# Nanobody substitutions against an Algoriphagus dehydrogenase

The target is a dehydrogenase from Algoriphagus: MKYLIVFFMMALMAVPEGKSQTSNDRELISKTVQLYFDGMMQRDKAKLRQAFIPEARLIGYRGEDFTLTTFDTWAEATTKGEPRNPAVHKNEIVSIRVQGNAASVETELYWPGIYYYDFLTLMKIDGVWKIVNKSWSEKLL

The starting nanobody, numbered sequentially along its chain: QLQLVESGGGLVQAGGSMRLSCAASRNISGHLMGWHRQAPGKQRELVAKIFGKQTEYADSVKGRFTISRDNTKNTVYLQMNSLKVEDTAVYYCAADDPMLEKEYWGQGTQVTVSS

Computed backbone of the complex, before any changes:
Amino acid sequence: MKYLIVFFMMALMAVPEGKSQTSNDRELISKTVQLYFDGMMQRDKAKLRQAFIPEARLIGYRGEDFTLTTFDTWAEATTKGEPRNPAVHKNEIVSIRVQGNAASVETELYWPGIYYYDFLTLMKIDGVWKIVNKSWSEKLL
Amino acid sequence: QLQLVESGGGLVQAGGSMRLSCAASRNISGHLMGWHRQAPGKQRELVAKIFGKQTEYADSVKGRFTISRDNTKNTVYLQMNSLKVEDTAVYYCAADDPMLEKEYWGQGTQVTVSS
């Protein structure tokens, strides 16, 4: 009886303490958002497909035009051309809010001549965090 | 692929007004559009830029120059008022596609302000 209690107590103490499900989810969501950044910077559709669901919508103004863009159309457009120069681009996560299997992320993109503020909506789908929607604002720098 | 053609330049007396036009070969509603100028012996400088409803101006032209666009005509304008001799330059229209990050330039139009 003492030997089994001590063994059980030692097994419980081997479990990492202090890590919450929300803290783990924030780390995983940050990795998904990093795939979004890297996909745009490296012009890498595969990274964007890993970050987004294929049904995702990108909804916002491009200049004066209110647009609703499918993920495939957006991914094709943003991955055309040469890789973006990291010396003149800055991409940052501003905040992550998580509730269960849903999340929102705000990001800032400082790009040549233009600033973007993103609102990303994410869902945990089959154990993986995916972006399901993007809206944004843009500002002339 | 995108072609820009400036027009409206010429000779004007100091204190006068002039309007430049930049005709684009296709839709520019999603482009960052701008006017630049290059005076003899000087580097090319930004004069004005427009993106969506947002505009920015060089300090030297604020309150005198106005950039605008008519997307139905694929055209950008530069209204220049209270012209000074130091505004004498070749004026260039420029476009930047933010998705592609590619710049397009016109061939320029001469503006000469005489005292």

All structures and binding effects described here are predicted by computation, and none is measured in the laboratory.

## Variant 1

What does F51Y, in CDR2 of the starting nanobody, do to binding?

Prediction: It is expected to enhance affinity greatly. The binder's F51 rests against target I114, E138 and L140. Tyrosine keeps these contacts, also touches target G63, and adds hydrogen bonds to E138 and the G63 backbone. The likely advantage is a hydroxyl that reaches polar partners while the ring stays packed. F51Y is carried forward in the running best.

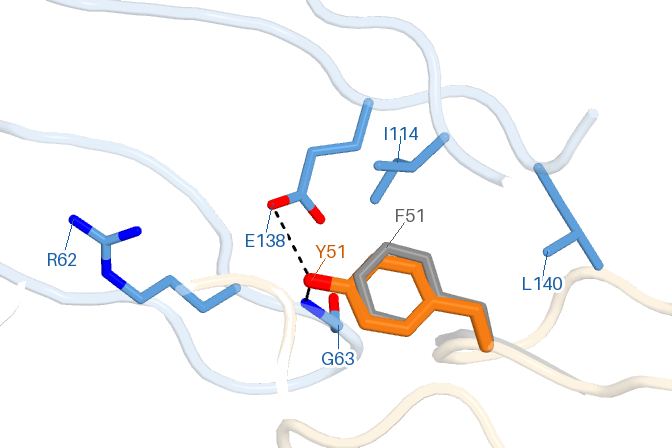
F51Y is shown with the old side chain in gray, the new one in orange, and target G63, I114, E138 and L140 in blue. Throughout, dashed lines are the polar contacts of just the one model drawn; the discussion ignores those that don't recur across predictions.

## Variant 2

How does the CDR2 substitution K49I compare with the running best?

Prediction: It is computed to be strongly unfavorable. The binder's K49 lies against target L140 and hydrogen-bonds to the backbone of target L141. Isoleucine is shorter and has no side-chain donor, so losing that bond is a plausible cause, although the variant cannot be placed reliably on the target. K49 stays.

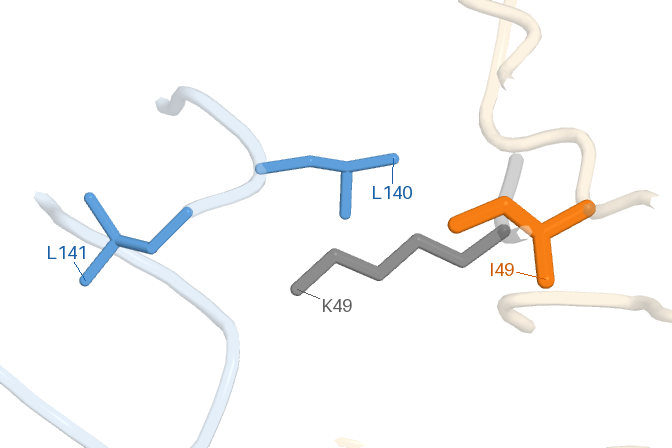
K49I is shown beside target L140 and L141.

## Variant 3

What follows from L32I in CDR1?

Prediction: The substitution is computed to be favorable. The binder's L32 touches target G113 and L140, whereas isoleucine touches only L140. A backbone hydrogen bond from binder P98 to target R84 also disappears. Isoleucine branches closer to the backbone and may suit the local shape, but the contacts do not explain the gain. L32I joins F51Y in the running best.

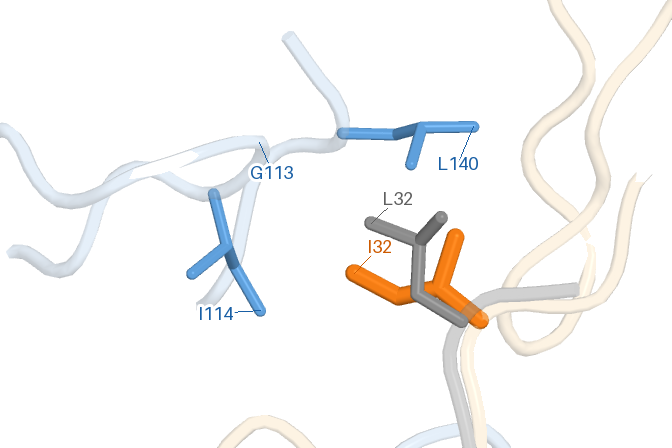
L32I is shown with target G113, I114 and L140.

## Variant 4

What happens when CDR3 takes both L100Q and E101D?

Prediction: The pair is expected to reduce affinity sharply. Binder Q100 keeps the backbone hydrogen bond to target R43 but loses leucine's packing against target K80. Binder E101 forms a salt bridge with target R84 and a hydrogen bond to target H89, and the shorter aspartate hardly reaches either. New contacts from binder P98 to target R84 and I114 apparently fail to compensate. Either substitution could be responsible, and neither is kept.

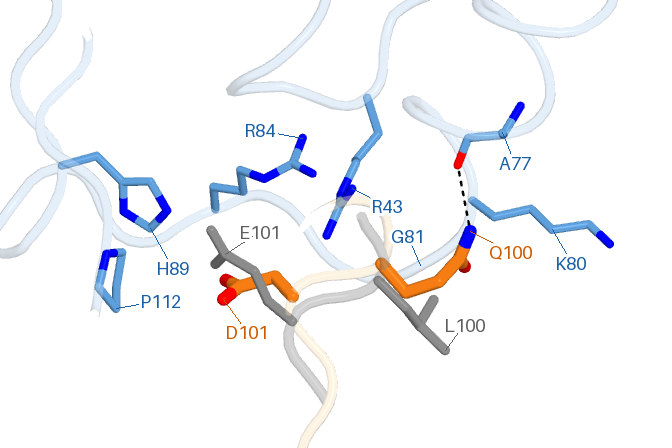
L100Q and E101D are shown with target R43, K80, R84 and H89.

## Variant 5

How does the design fare with Q54D in CDR2 and M99P in CDR3?

Prediction: This combination is computed to be unfavorable. Binder Q54 hydrogen-bonds to the target backbone at E138 and L140 and lies against K139 and L140. Aspartate retains only the L140 contacts. Binder P99 preserves the backbone hydrogen bonds to target R43 and R84 but gives up methionine's packing on A77 and T78 in a target helix. Although binder P98 gains contact with target I114, reduced reach at either substituted position may explain the result. Both substitutions are dropped.

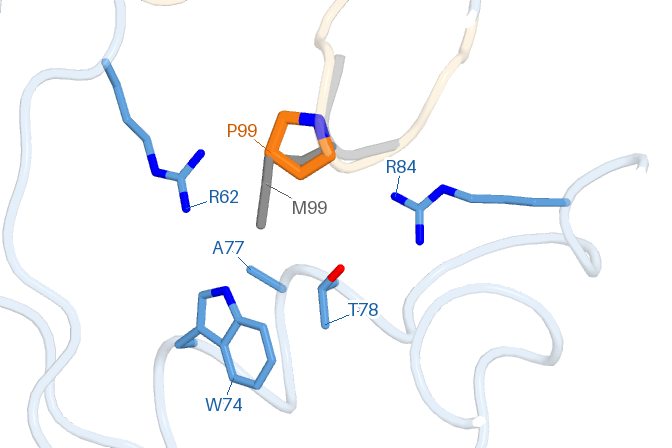
M99P is shown near target A77, T78 and R84.

## Variant 6

What is the effect of I32Y in CDR1?

Prediction: It is expected to reduce affinity greatly. Binder I32 makes a compact hydrophobic contact with target L140. No dependable model of the complex emerges with tyrosine, so its contacts are unknown. Since both leucine and isoleucine fit here, the larger ring may crowd the site. The running best keeps I32.

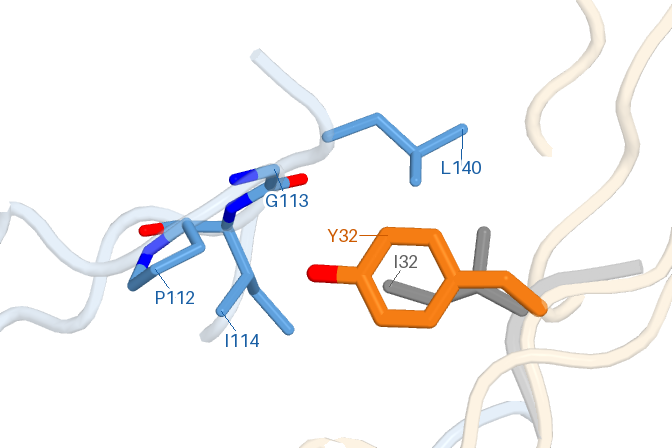
I32Y is shown with target P112, G113, I114 and L140.

## Variant 7

What comes of pairing E56L in CDR2 with E101M in CDR3?

Prediction: Together they are computed to be strongly unfavorable. Binder L56 extends that position's packing from target L140 to L141 as well, and binder P98 picks up target I114. Binder M101, however, trades the salt bridge to target R84 and the hydrogen bond to H89 for a nonpolar contact with target P112. The lost polar bonds are the likelier cause, though the two substitutions are not tested separately. Neither is carried forward.

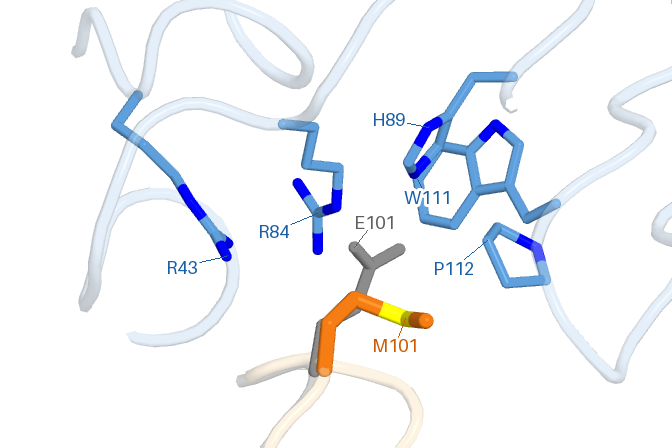
E101M is shown among target R84, H89 and P112.

## Variant 8

How does binding respond to G52K in CDR2 together with L100D in CDR3?

Prediction: The two are expected to reduce affinity substantially. Binder G52 only grazes target G63 and E64, while lysine packs against G63. Binder D100 holds the backbone hydrogen bond to target R43 but loses contact with target K80, forming no salt bridge despite the opposite charges. Binder P98 gains contacts with target R84 and I114. The cost could lie in losing leucine's packing, glycine's backbone freedom, or both. The running best is unchanged.

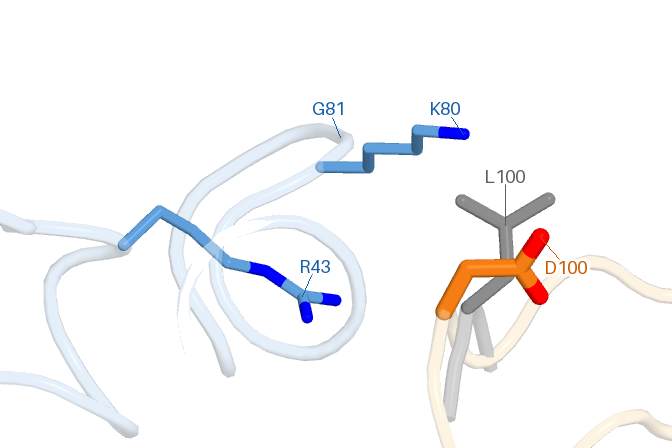
L100D is shown beside target R43, K80 and G81.

## Variant 9

What does the CDR3 substitution E101D do on its own?

Prediction: It is computed to be unfavorable. Aspartate has glutamate's charge but is one methylene shorter, and it loses both the salt bridge to target R84 and the hydrogen bond to target H89. Binder P98 gains a backbone hydrogen bond to R84, yet reach at position 101 seems to matter more. The penalty is smaller than in variant 4, suggesting that L100Q adds a cost there. E101 stays.

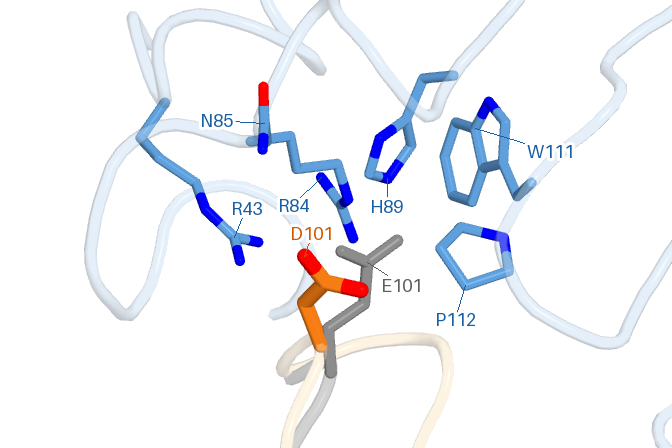
E101D is shown with target R43, R84, H89 and P112.

## Variant 10

How does Y51Q in CDR2 affect the design?

Prediction: This substitution is expected to reduce affinity sharply. Binder Y51 contacts target G63, I114, E138 and L140 and hydrogen-bonds to two of them. The glutamine variant has no trustworthy modelled arrangement on the target. Glutamine can form hydrogen bonds but lacks the broad ring shared by phenylalanine and tyrosine, which suggests that aromatic packing matters here. Y51 is retained.

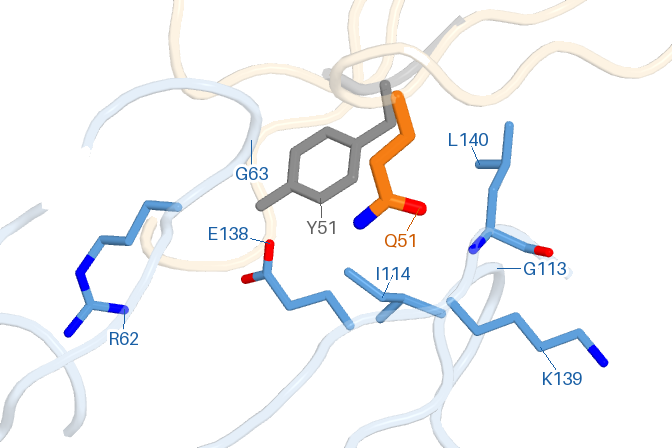
Y51Q is overlaid on the earlier design's pose, with target G63, I114, E138 and L140.

## Variant 11

What happens with E56I in CDR2 and D96F in CDR3?

Prediction: The pair is expected to enhance affinity. Binder E56 touches only target L140, while isoleucine covers both L140 and L141. Binder D96 scarcely meets target P112, while phenylalanine packs against it. Each substitution replaces an acid with a hydrophobic side chain beside a nonpolar target surface, a plausible benefit, but neither can be credited alone. Both join F51Y and L32I in the running best.

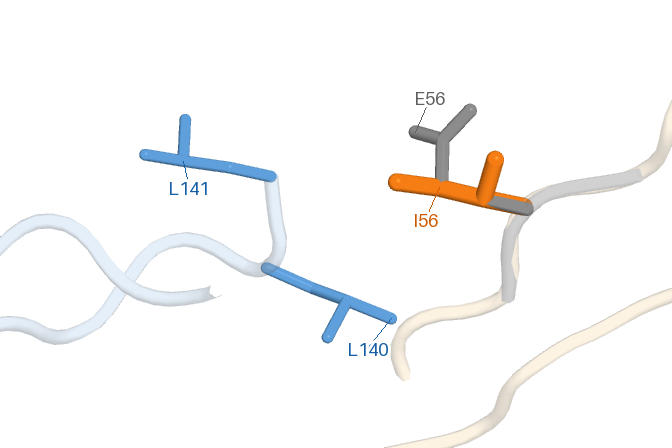
E56I is shown next to target L140 and L141.

## Variant 12

What do K49F and T55R, both in CDR2, do together?

Prediction: They are computed to be strongly unfavorable. Binder F49 loses lysine's hydrogen bond to the target L141 backbone and only brushes L140. Binder T55 has little contact with the target, and arginine finds no lasting partner. Binder I32 gains contact with target I114. Given variant 2, the loss of lysine is the probable cause, although T55R may contribute. Neither is kept.

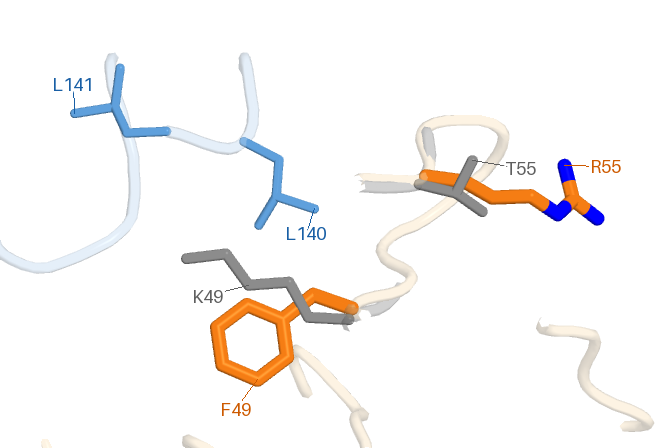
K49F and T55R are shown with target L140 and L141.

## Variant 13

How does Y51F in CDR2, combined with P98E in CDR3, compare with the running best?

Prediction: The combination is expected to reduce affinity. Binder F51 preserves the ring's packing but lacks the hydrogen bonds to target G63 and E138. Binder E98 loses proline's backbone hydrogen bond to target R84 and makes only glancing contact with R84 and Y116. The result agrees with the value of the hydroxyl in variant 1, but the share due to P98E is unknown. Y51 and P98 remain.

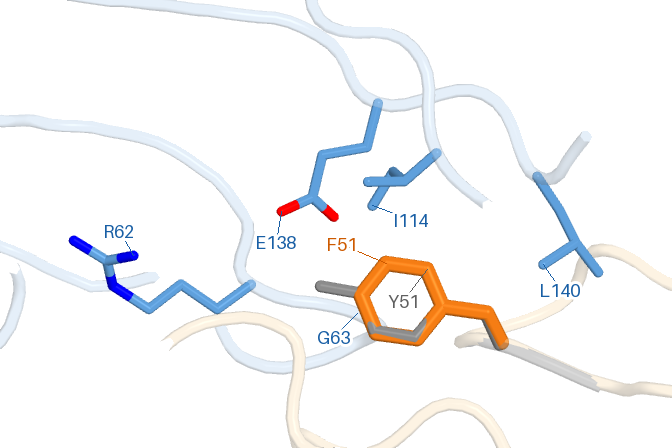
Y51F is shown among target G63, I114, E138 and L140.

## Variant 14

What follows from E101R in CDR3?

Prediction: It is computed to be highly unfavorable. Arginine still touches target R84 and hydrogen-bonds to the target P112 backbone, but glutamate's salt bridge and its bond to target H89 are gone. Binder F96 also loses P112, and binder M99 and L100 lose their backbone hydrogen bonds to target R43. A positive charge beside R84 probably unsettles the wider loop. The running best keeps E101.

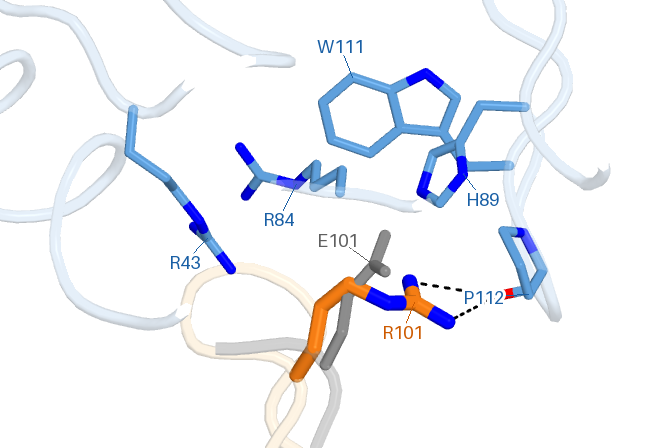
E101R is shown with target R43, R84, H89 and P112.

## Variant 15

What is the effect of T55W in CDR2?

Prediction: It is computed to be roughly neutral. Threonine and tryptophan both just skim target L140. The side chain probably points away from the interface, where extra bulk has little to pack against or collide with. The running best retains T55.

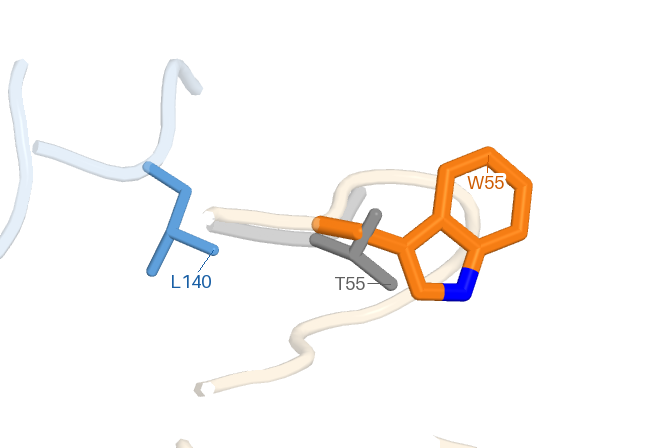
T55W is shown near target L140.

## Variant 16

How does the design fare with G52K in CDR2 and M99Y in CDR3?

Prediction: These substitutions are expected to reduce affinity. Binder K52 packs against target R62 and G63, where glycine makes little contact. Binder Y99 keeps methionine's contacts and adds a hydrogen bond to R62, and binder I32 gains target G113. However, binder S29 loses its hydrogen bond to target D65, and binder Y51 loses both its bond and its packing with G63. The displaced contacts seem to outweigh the new ones, though neither substitution is isolated. Both are dropped.

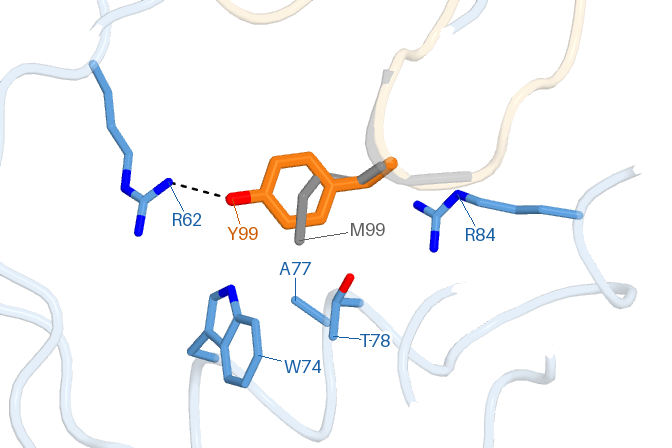
M99Y is shown with target R62, A77, T78 and R84.

## The overall best design

Variant 11 ranks highest. Its substitutions L32I, F51Y, E56I and D96F are together expected to enhance affinity greatly over the start, and its interface is modelled with confidence.

Its sequence is: QLQLVESGGGLVQAGGSMRLSCAASRNISGHIMGWHRQAPGKQRELVAKIYGKQTIYADSVKGRFTISRDNTKNTVYLQMNSLKVEDTAVYYCAAFDPMLEKEYWGQGTQVTVSS

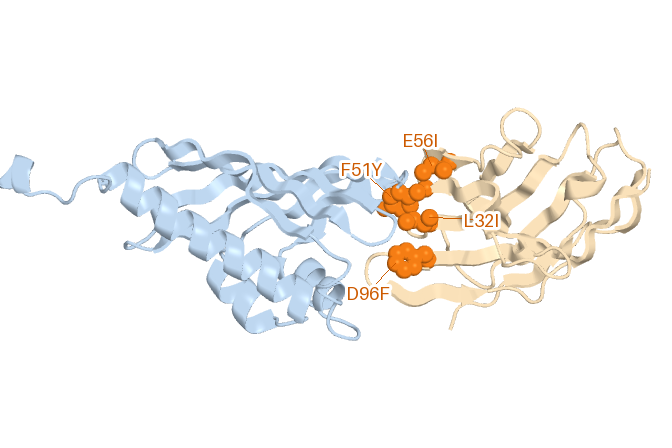
The final complex is shown with the target in pale blue, the binder in pale orange, and the side chains that differ from the start as orange spheres.

## What this target wants from a binder

Around target I114 and E138 to L141, the predictions favor packing combined with well-placed hydrogen bonds. In the binder, that means tyrosine at 51 for both ring and hydroxyl, lysine at 49, and probably glutamine at 54 to reach the target backbone. Isoleucine is preferred at binder position 32, beside target L140. Hydrophobic I56 and F96 in the binder are favored as a pair, facing the target's two terminal leucines and P112 respectively.

In CDR3, the predictions favor glutamate at 101, with the charge and length to engage target R84 and H89. The backbone of binder residues 98 to 100 bonds to target R43 and R84, while the nonpolar side chains of M99 and L100 appear useful against target A77, T78 and K80.

The predictions argue against removing the binder's lysine at 49 or ring at 51, placing tyrosine at 32, and shortening or reversing the charge of E101. Lysine at 52 and polar side chains at 100 are also suspect, though they are tested only in pairs. Extra bulk at 55 brings no computed benefit.